Interviewer: The target is 6-carboxy-5,6,7,8-tetrahydropterin synthase from Bacteroidota, with this sequence: MIQITRRETFNAAHRLFNPKWSEEKNYEVFGPCSKVHGHNWELFVTVIGEVAEDTGFVVDLKALSRTMREEVISKVDHTYLNEDVAFLAGKLPTTENFAIAIWDILKPAIKQKHGVDLYKIKLTETANHYVEYFGH

The starting nanobody is: QVQLVESGGALVQPGGSLRLSCAASGFTSSFVITRWYRQAPGKEREWVAGMMGDGTSISYEDSVKGRFTISRDDARNTVYLQMNSLKPEDTAVYYCNVLYDSSYWGQGTQVTVSS

Predicted starting complex, target first:
């Protein structure tokens, strides 16, 4: 079994904000993250599968890139995650919740379209902050 | 109060050009995201172009890439959409949207591309 990773990037804004709390309480709990701010995000998708005898590939990387763009990137790029992204509705858009939601979208799509298994999501919010999620 | 006012919508022939303006007032700091949307009759509003607050990251919907350009003038607090090589399918009401402390919308300006 071989793992292969594709990286895509996008830009999106969010805030960590409980609408039941005052602005002051939100700032006390979340600090500057309670204010609207944007990041240059990176999404790494790692799939696992066997090398096909006829092509020598685990997956067509251009096709994997299209799946990532159609299912996720096109819906989040240049958006406000708190309000503009249907698959995040009702969830605080932390990096963790965002990665879980992306996993839930990509796992069935990758299996259906490419016949390989999603192994890992890595979602980078900043150079110093990222999440890795293995589906469990 | 925060206001966004779009202008520049007109009737143009296919192949023509327009520049839309979005004048912003009532803001105390820079926008986090600036965007243009459009809504054709009987269709849902669709994203057209977006620009992150520092102006360094810009993205376009595929059907307008190479034809439309988003820009801004910070001194005038105004956002622009330059539309070139216009096609009948570009006919829509165009809306300015900014993200500041929340999301704000303008009233829209009508663009009609017809021979």
């Amino acid at each position: 079994m071989i793992q292969i990773t594709r990286r895509e990037t996008f830009n999106a804004a969010h805030r960590l904000f409980n609408p039941k709390w005052s602005e002051e309480k939100n700032y006390e709990v979340f600090g500057p993250c309670s204010k609207v701010h944007g990041h240059n995000w990176e999404l790494f998708v790692t799939v696992i599968g066997e090398v096909a005898e006829d092509t020598g590939f685990v997956v067509d990387l251009k096709a994997l890139s299209r799946t990532m763009r159609e299912e996720v990137i096109s819906k989040v790029d240049h958006t406000y995650l708190n309000e503009d992204v249907a698959f995040l509705a009702g969830k605080l858009p932390t990096t963790e919740n965002f990665a879980i939601a992306i996993w839930d979208i990509l796992k069935p799509a990758i299996k259906q379209k490419h016949g390989v298994d999603l192994y890992k999501i890595k979602l980078t919010e900043t150079a110093n902050h990222y999440v890795e999620y293995f589906g469990h | 109060q925060v206001q966004l006012v779009e202008s520049g919508g007109a009737l143009v022939q296919p192949g023509g050009s327009l520049r839309l303006s979005c004048a912003a007032s009532g803001f105390t700091s820079s926008f986090v995201i600036t965007r243009w949307y459009r809504q054709a009759p009987g269709k849902e509003r669709e994203w057209v172009a977006g620009m992150m607050g520092d102006g360094t990251s810009i993205s376009y919907e595929d059907s307008v890439k190479g034809r439309f350009t988003i820009s801004r003038d910070d001194a005038r607090n105004t956002v622009y959409l330059q539309m070139n090589s216009l096609k009948p399918e570009d006919t829509a009401v165009y809306y300015c949207n900014v993200l500041y402390d929340s999301s704000y919308w303008g009233q829209g300006t009508q663009v009609t591309v017809s021979s």

Designer: All structures and binding effects here are computed predictions, not measurements.

Interviewer: Numbering each chain sequentially, with no antibody scheme, the first round is S57I in the binder's CDR2. What happens?

Designer: Predicted affinity is much lower. Ser57 hydrogen-bonds to the target's Asn11 and His78, and its backbone also bonds to that histidine. With isoleucine, the nanobody has no reliable placement. Losing the hydroxyl may be costly in these surroundings, and the starting design remains the current lead.

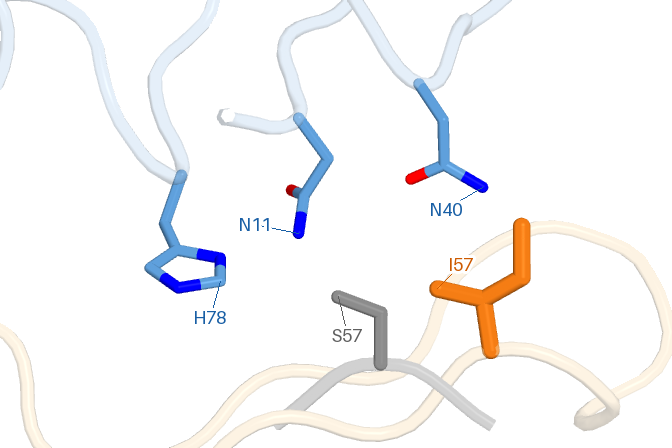
S57I is shown with the old side chain gray, the new one orange, and target residues Asn11, Asn40 and His78 blue. Throughout, dashed lines are the polar contacts of just the one model drawn; the text follows the consensus of the predictions, so the two can differ.

Interviewer: What about M52F, in the same loop?

Designer: It is predicted to be neutral. Met52 rests against the target's Asn11 and His78. Phenylalanine keeps Asn11 and trades His78 for the strand residues Ala12, Gly38 and His39, while binder Val32 loses contact with target His37. The gains and losses may cancel, and the replacement is not kept.

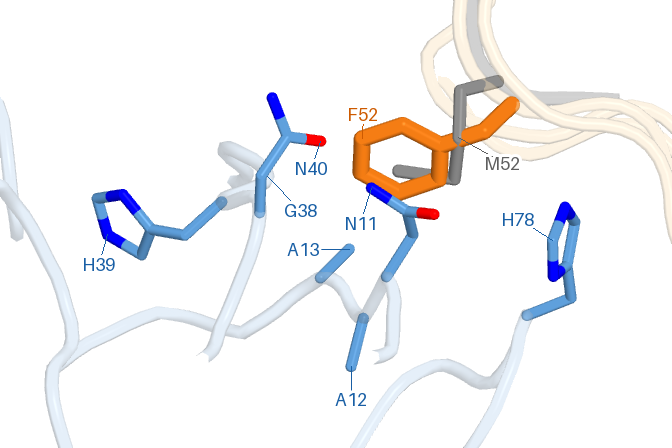
M52F is shown with target residues Asn11, Ala12, Gly38, His39 and His78.

Interviewer: How does V32I in CDR1 fare?

Designer: The modelled interaction gets much weaker. Val32 lies against the target's Val36 and His37, and no convincing complex emerges with isoleucine. The contacts don't explain why such a small addition costs so much. Valine stays.

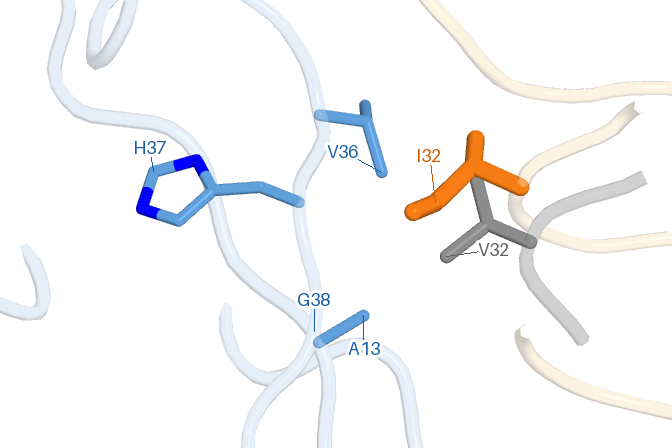
V32I appears beside target residues Val36 and His37.

Interviewer: And its neighbour, with I33L?

Designer: That is predicted to strengthen binding. Ile33 touches the target's Ala13 and Thr79, whereas leucine meets His78 and Thr79. Binder Ser57 also gains packing against target Asn11. Leucine is the same size as isoleucine but branches farther from the backbone, which may fit this target loop better. This design becomes the current lead.

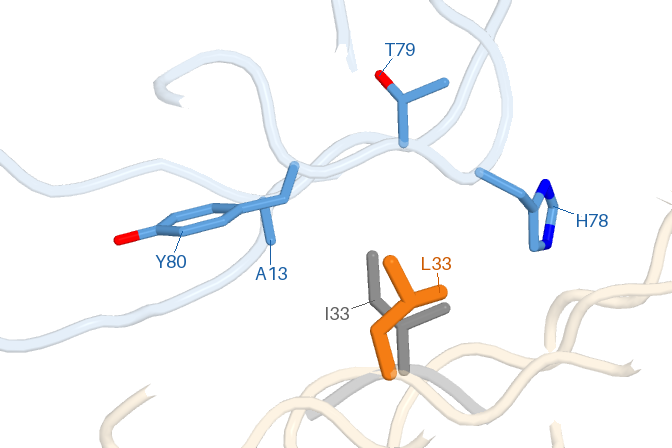
I33L is drawn with target residues Ala13, His78, Thr79 and Tyr80.

Interviewer: The next round combines L33R+R35Q+D101M. What is the result?

Designer: The set is predicted to be strongly deleterious. In the current lead, Leu33 sits against target His78 and Thr79, Arg35 forms a salt bridge with target Asp84, and Asp101 in CDR3 only grazes target Val36. The variant has no dependable binding geometry. Putting a charge into a packed site and removing the salt bridge are both plausible causes, but the three replacements can't be separated. None is kept.

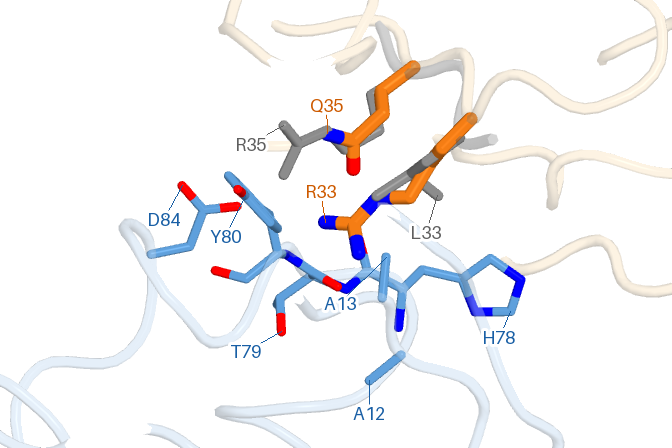
L33R+R35Q is shown near target residues His78, Thr79, Tyr80 and Asp84.

Interviewer: What does L99M do in CDR3?

Designer: It is predicted to weaken binding greatly. Leu99 nestles against the target's Val36 and Tyr80, and with methionine the arrangement of the complex becomes uncertain. Both side chains are nonpolar, so this patch may depend on leucine's branched shape. Leucine is retained.

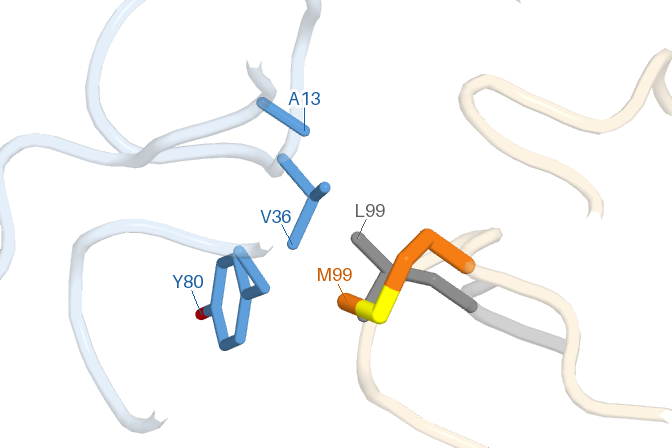
L99M appears with target residues Ala13, Val36 and Tyr80.

Interviewer: How about L33H+S57I+S103V?

Designer: Predicted affinity is far lower. The binder exchanges Leu33, beside target His78 and Thr79, for a more polar ring, and gives up the Ser57 hydroxyl near target Asn11 and His78. Its Ser103, in CDR3, only brushes target Glu83 beforehand. No trustworthy structure shows which replacement matters most, and the current lead stands.

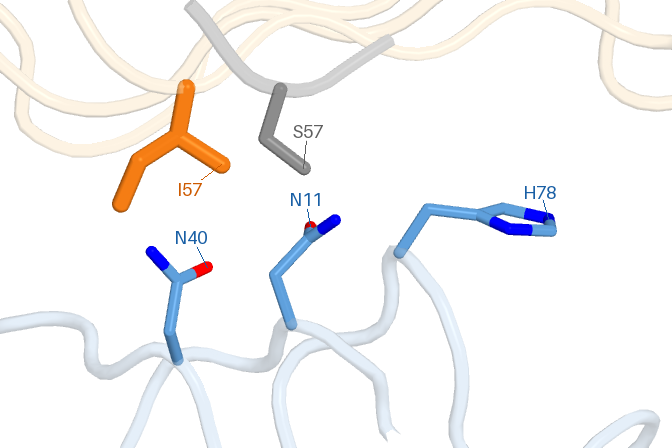
The S57I replacement is drawn with target residues Asn11, Asn40 and His78.

Interviewer: And M52F+T56G+S57I, all in CDR2?

Designer: The modelled interaction gets stronger. Phe52 spreads across the target's Asn11, Ala12, Gly38 and His39, this time retaining His78 too. Ile57 loses serine's side-chain hydrogen bonds but still leans on target Asn11 and keeps its backbone bond to His78. Binder position 56 makes no consistent contact before or after.

Elsewhere, binder Leu33 reaches target Tyr80, and binder Arg35 gains a hydrogen bond to the backbone of target His78. In exchange, the binder's Val32 loses target His37 and its Ser59 loses a hydrogen bond to target Asp77. All three replacements join I33L in the current lead.

Interviewer: How does that square with M52F and S57I on their own?

Designer: Their effects seem to depend on their neighbours. With Leu33 and Phe52 present, close packing may make up for the missing hydroxyl, and glycine may let the loop adjust. That is an inference, and no single replacement can take the credit.

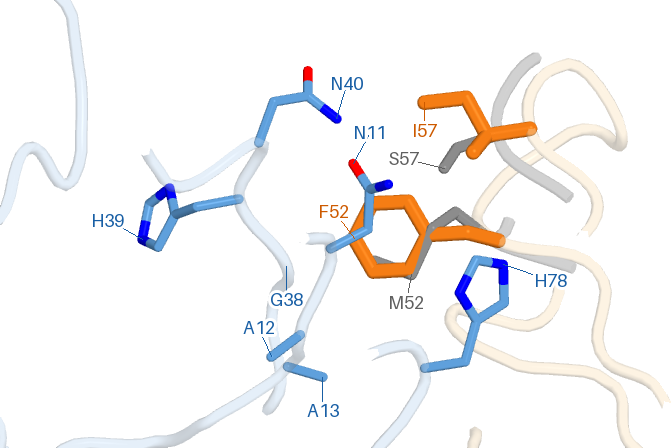
M52F+S57I is shown with target residues Asn11, Ala12, Gly38, His39 and His78.

Interviewer: What follows from L33M?

Designer: Predicted affinity is lower. Methionine touches the same target residues as leucine, namely His78, Thr79 and Tyr80, so the contacts alone don't account for it. Its more flexible chain may fit less snugly or cost more to hold still. Leu33 stays.

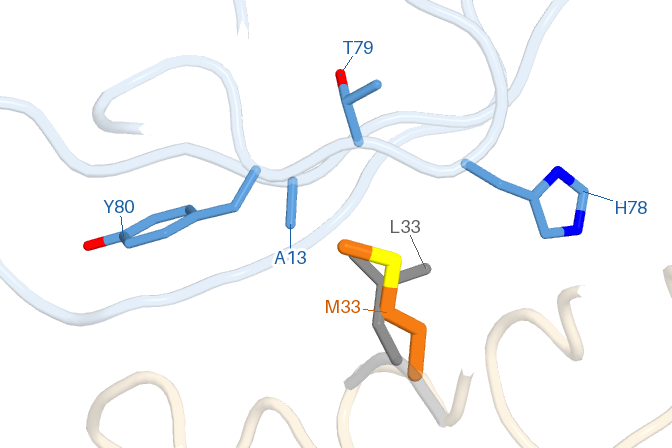
L33M appears beside target residues His78, Thr79 and Tyr80.

Interviewer: Where does S59F+L99F+S103V come out?

Designer: It is predicted to weaken binding sharply. In the current lead, Ser59 in CDR2 lies against target His78, Leu99 meets target Val36 and Tyr80, and Ser103 skims target Glu83. The variant can't be placed reliably. Two new aromatic rings could crowd the interface, though neither is tested alone, and the set is dropped.

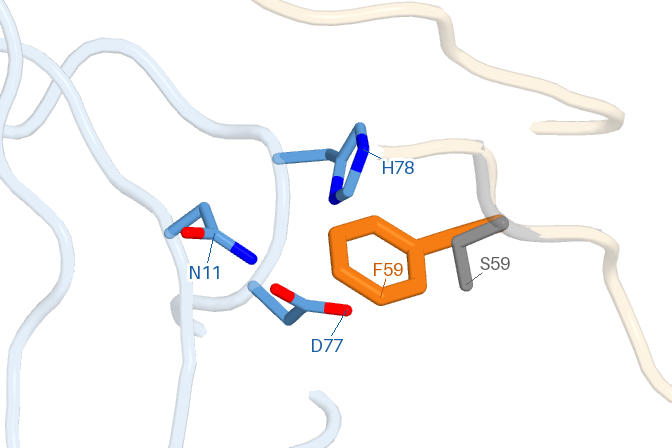
S59F is drawn with target residues Asn11, Asp77 and His78.

Interviewer: What about V32F+F52H+L99V, one replacement in each CDR?

Designer: Together they are predicted to be highly deleterious. They enlarge the side chain facing target Val36, put a smaller, more polar ring against target Asn11, Ala12, Gly38 and His39, and shorten the side chain that reaches target Tyr80. Any of these might explain why no clear binding mode emerges. The current lead is unchanged.

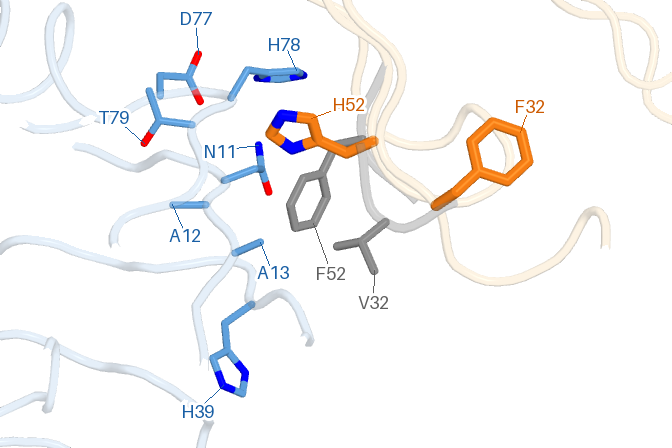
V32F+F52H is shown with target residues including Asn11, Ala12, His39 and His78.

Interviewer: And L99Y by itself?

Designer: The modelled interaction gets far weaker. Leucine's contacts with target Val36 and Tyr80 give way to a poorly defined complex. Tyrosine might in principle stack against another tyrosine, but this result and the one for methionine both suggest a site suited to leucine's size and shape. Leu99 remains.

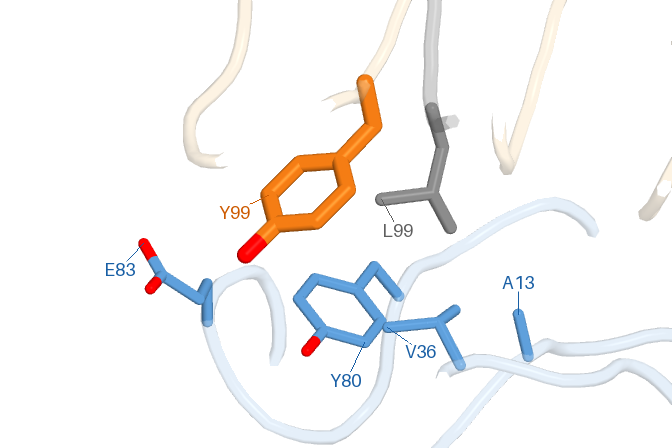
L99Y appears with target residues Val36, Tyr80 and Glu83.

Interviewer: How does the round with L33Q+F52N+I57T go?

Designer: Predicted affinity is much lower. In the current lead, these three binder residues cover the target's loop from His78 to Tyr80 and the strands around Asn11 and His39. All become more polar, and no credible complex results. They probably lose nonpolar packing without gaining hydrogen bonds that repay the cost of shedding water. Their separate effects are unknown, and none carries forward.

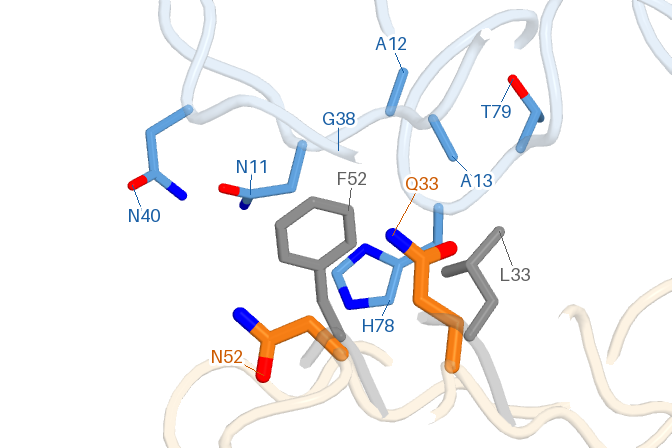
L33Q+F52N is drawn with target residues Asn11, Ala12, Gly38, His78 and Thr79.

Interviewer: What does V32I do when made in the current lead?

Designer: Here it is predicted to be neutral. Valine and isoleucine both rest on target Val36, and valine is kept. The same replacement carries a large predicted penalty in the starting design, where Val32 also touches target His37. A slightly different seating of the binder may now leave room for the extra carbon.

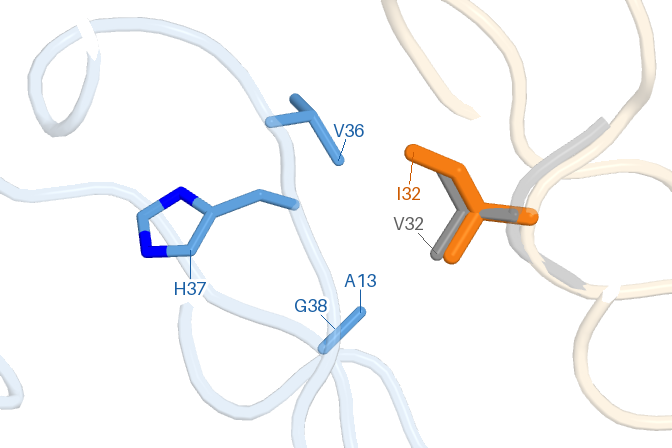
V32I is shown near target residues Ala13, Val36, His37 and Gly38.

Interviewer: And R35L in CDR1?

Designer: That is predicted to weaken binding severely. Arg35 makes a salt bridge with target Asp84 and a hydrogen bond to the backbone of target His78. Leucine's side chain can do neither, and the variant finds no dependable position on the target. Since this replacement stands alone, it suggests that arginine is a polar anchor. Arg35 stays.

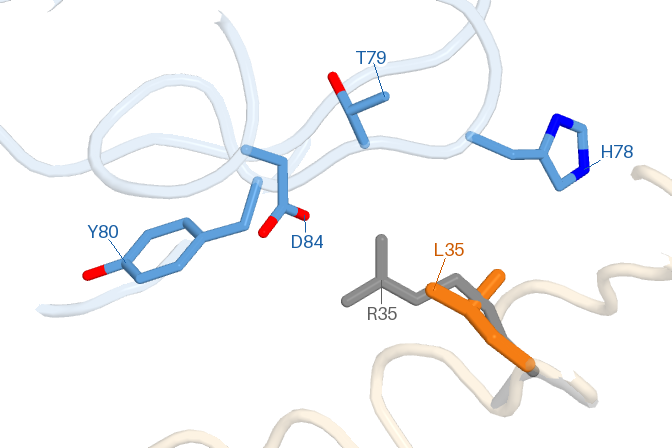
R35L appears with target residues His78, Thr79, Tyr80 and Asp84.

Interviewer: Which design is best overall?

Designer: The one carrying I33L+M52F+T56G+S57I. Its predicted affinity is much higher than the starting nanobody's, though confidence in the modelled interface is only moderate. Its sequence is: QVQLVESGGALVQPGGSLRLSCAASGFTSSFVLTRWYRQAPGKEREWVAGMFGDGGIISYEDSVKGRFTISRDDARNTVYLQMNSLKPEDTAVYYCNVLYDSSYWGQGTQVTVSS

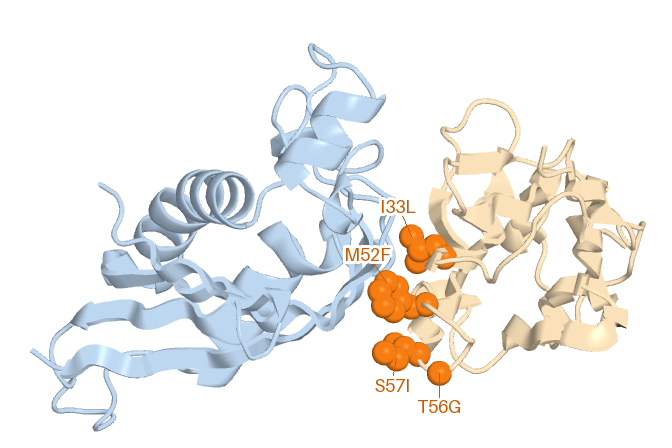
The whole final complex shows the target in pale blue, the binder in pale orange, and side chains that differ from the start as orange spheres.

Interviewer: So what does this target want from a binder?

Designer: The predictions favor closely fitted nonpolar side chains alongside a charged anchor. On the binder, that means leucine at 33 against the target's His78, Thr79 and Tyr80, leucine at 99 against its Val36 and Tyr80, and arginine at 35 to reach its Asp84 and the His78 backbone.

In CDR2, they favor Phe52, Gly56 and Ile57 as a set. The ring covers the target's strands around Ala12 and Gly38, while the isoleucine meets target Asn11 and bonds through its backbone to target His78. Binder Ser59 also touches that histidine. At binder position 32, valine is enough for target Val36, and isoleucine is tolerated in the best design.

The predictions argue against removing the binder's Arg35, putting methionine at 33, or putting methionine or tyrosine at 99. They also disfavor making 33, 52 and 57 polar together, and the combinations that bring phenylalanine to 32, 59 or 99. Each replacement needs judging with its neighbours, since one predicted to be neutral or deleterious alone can belong to a favorable set.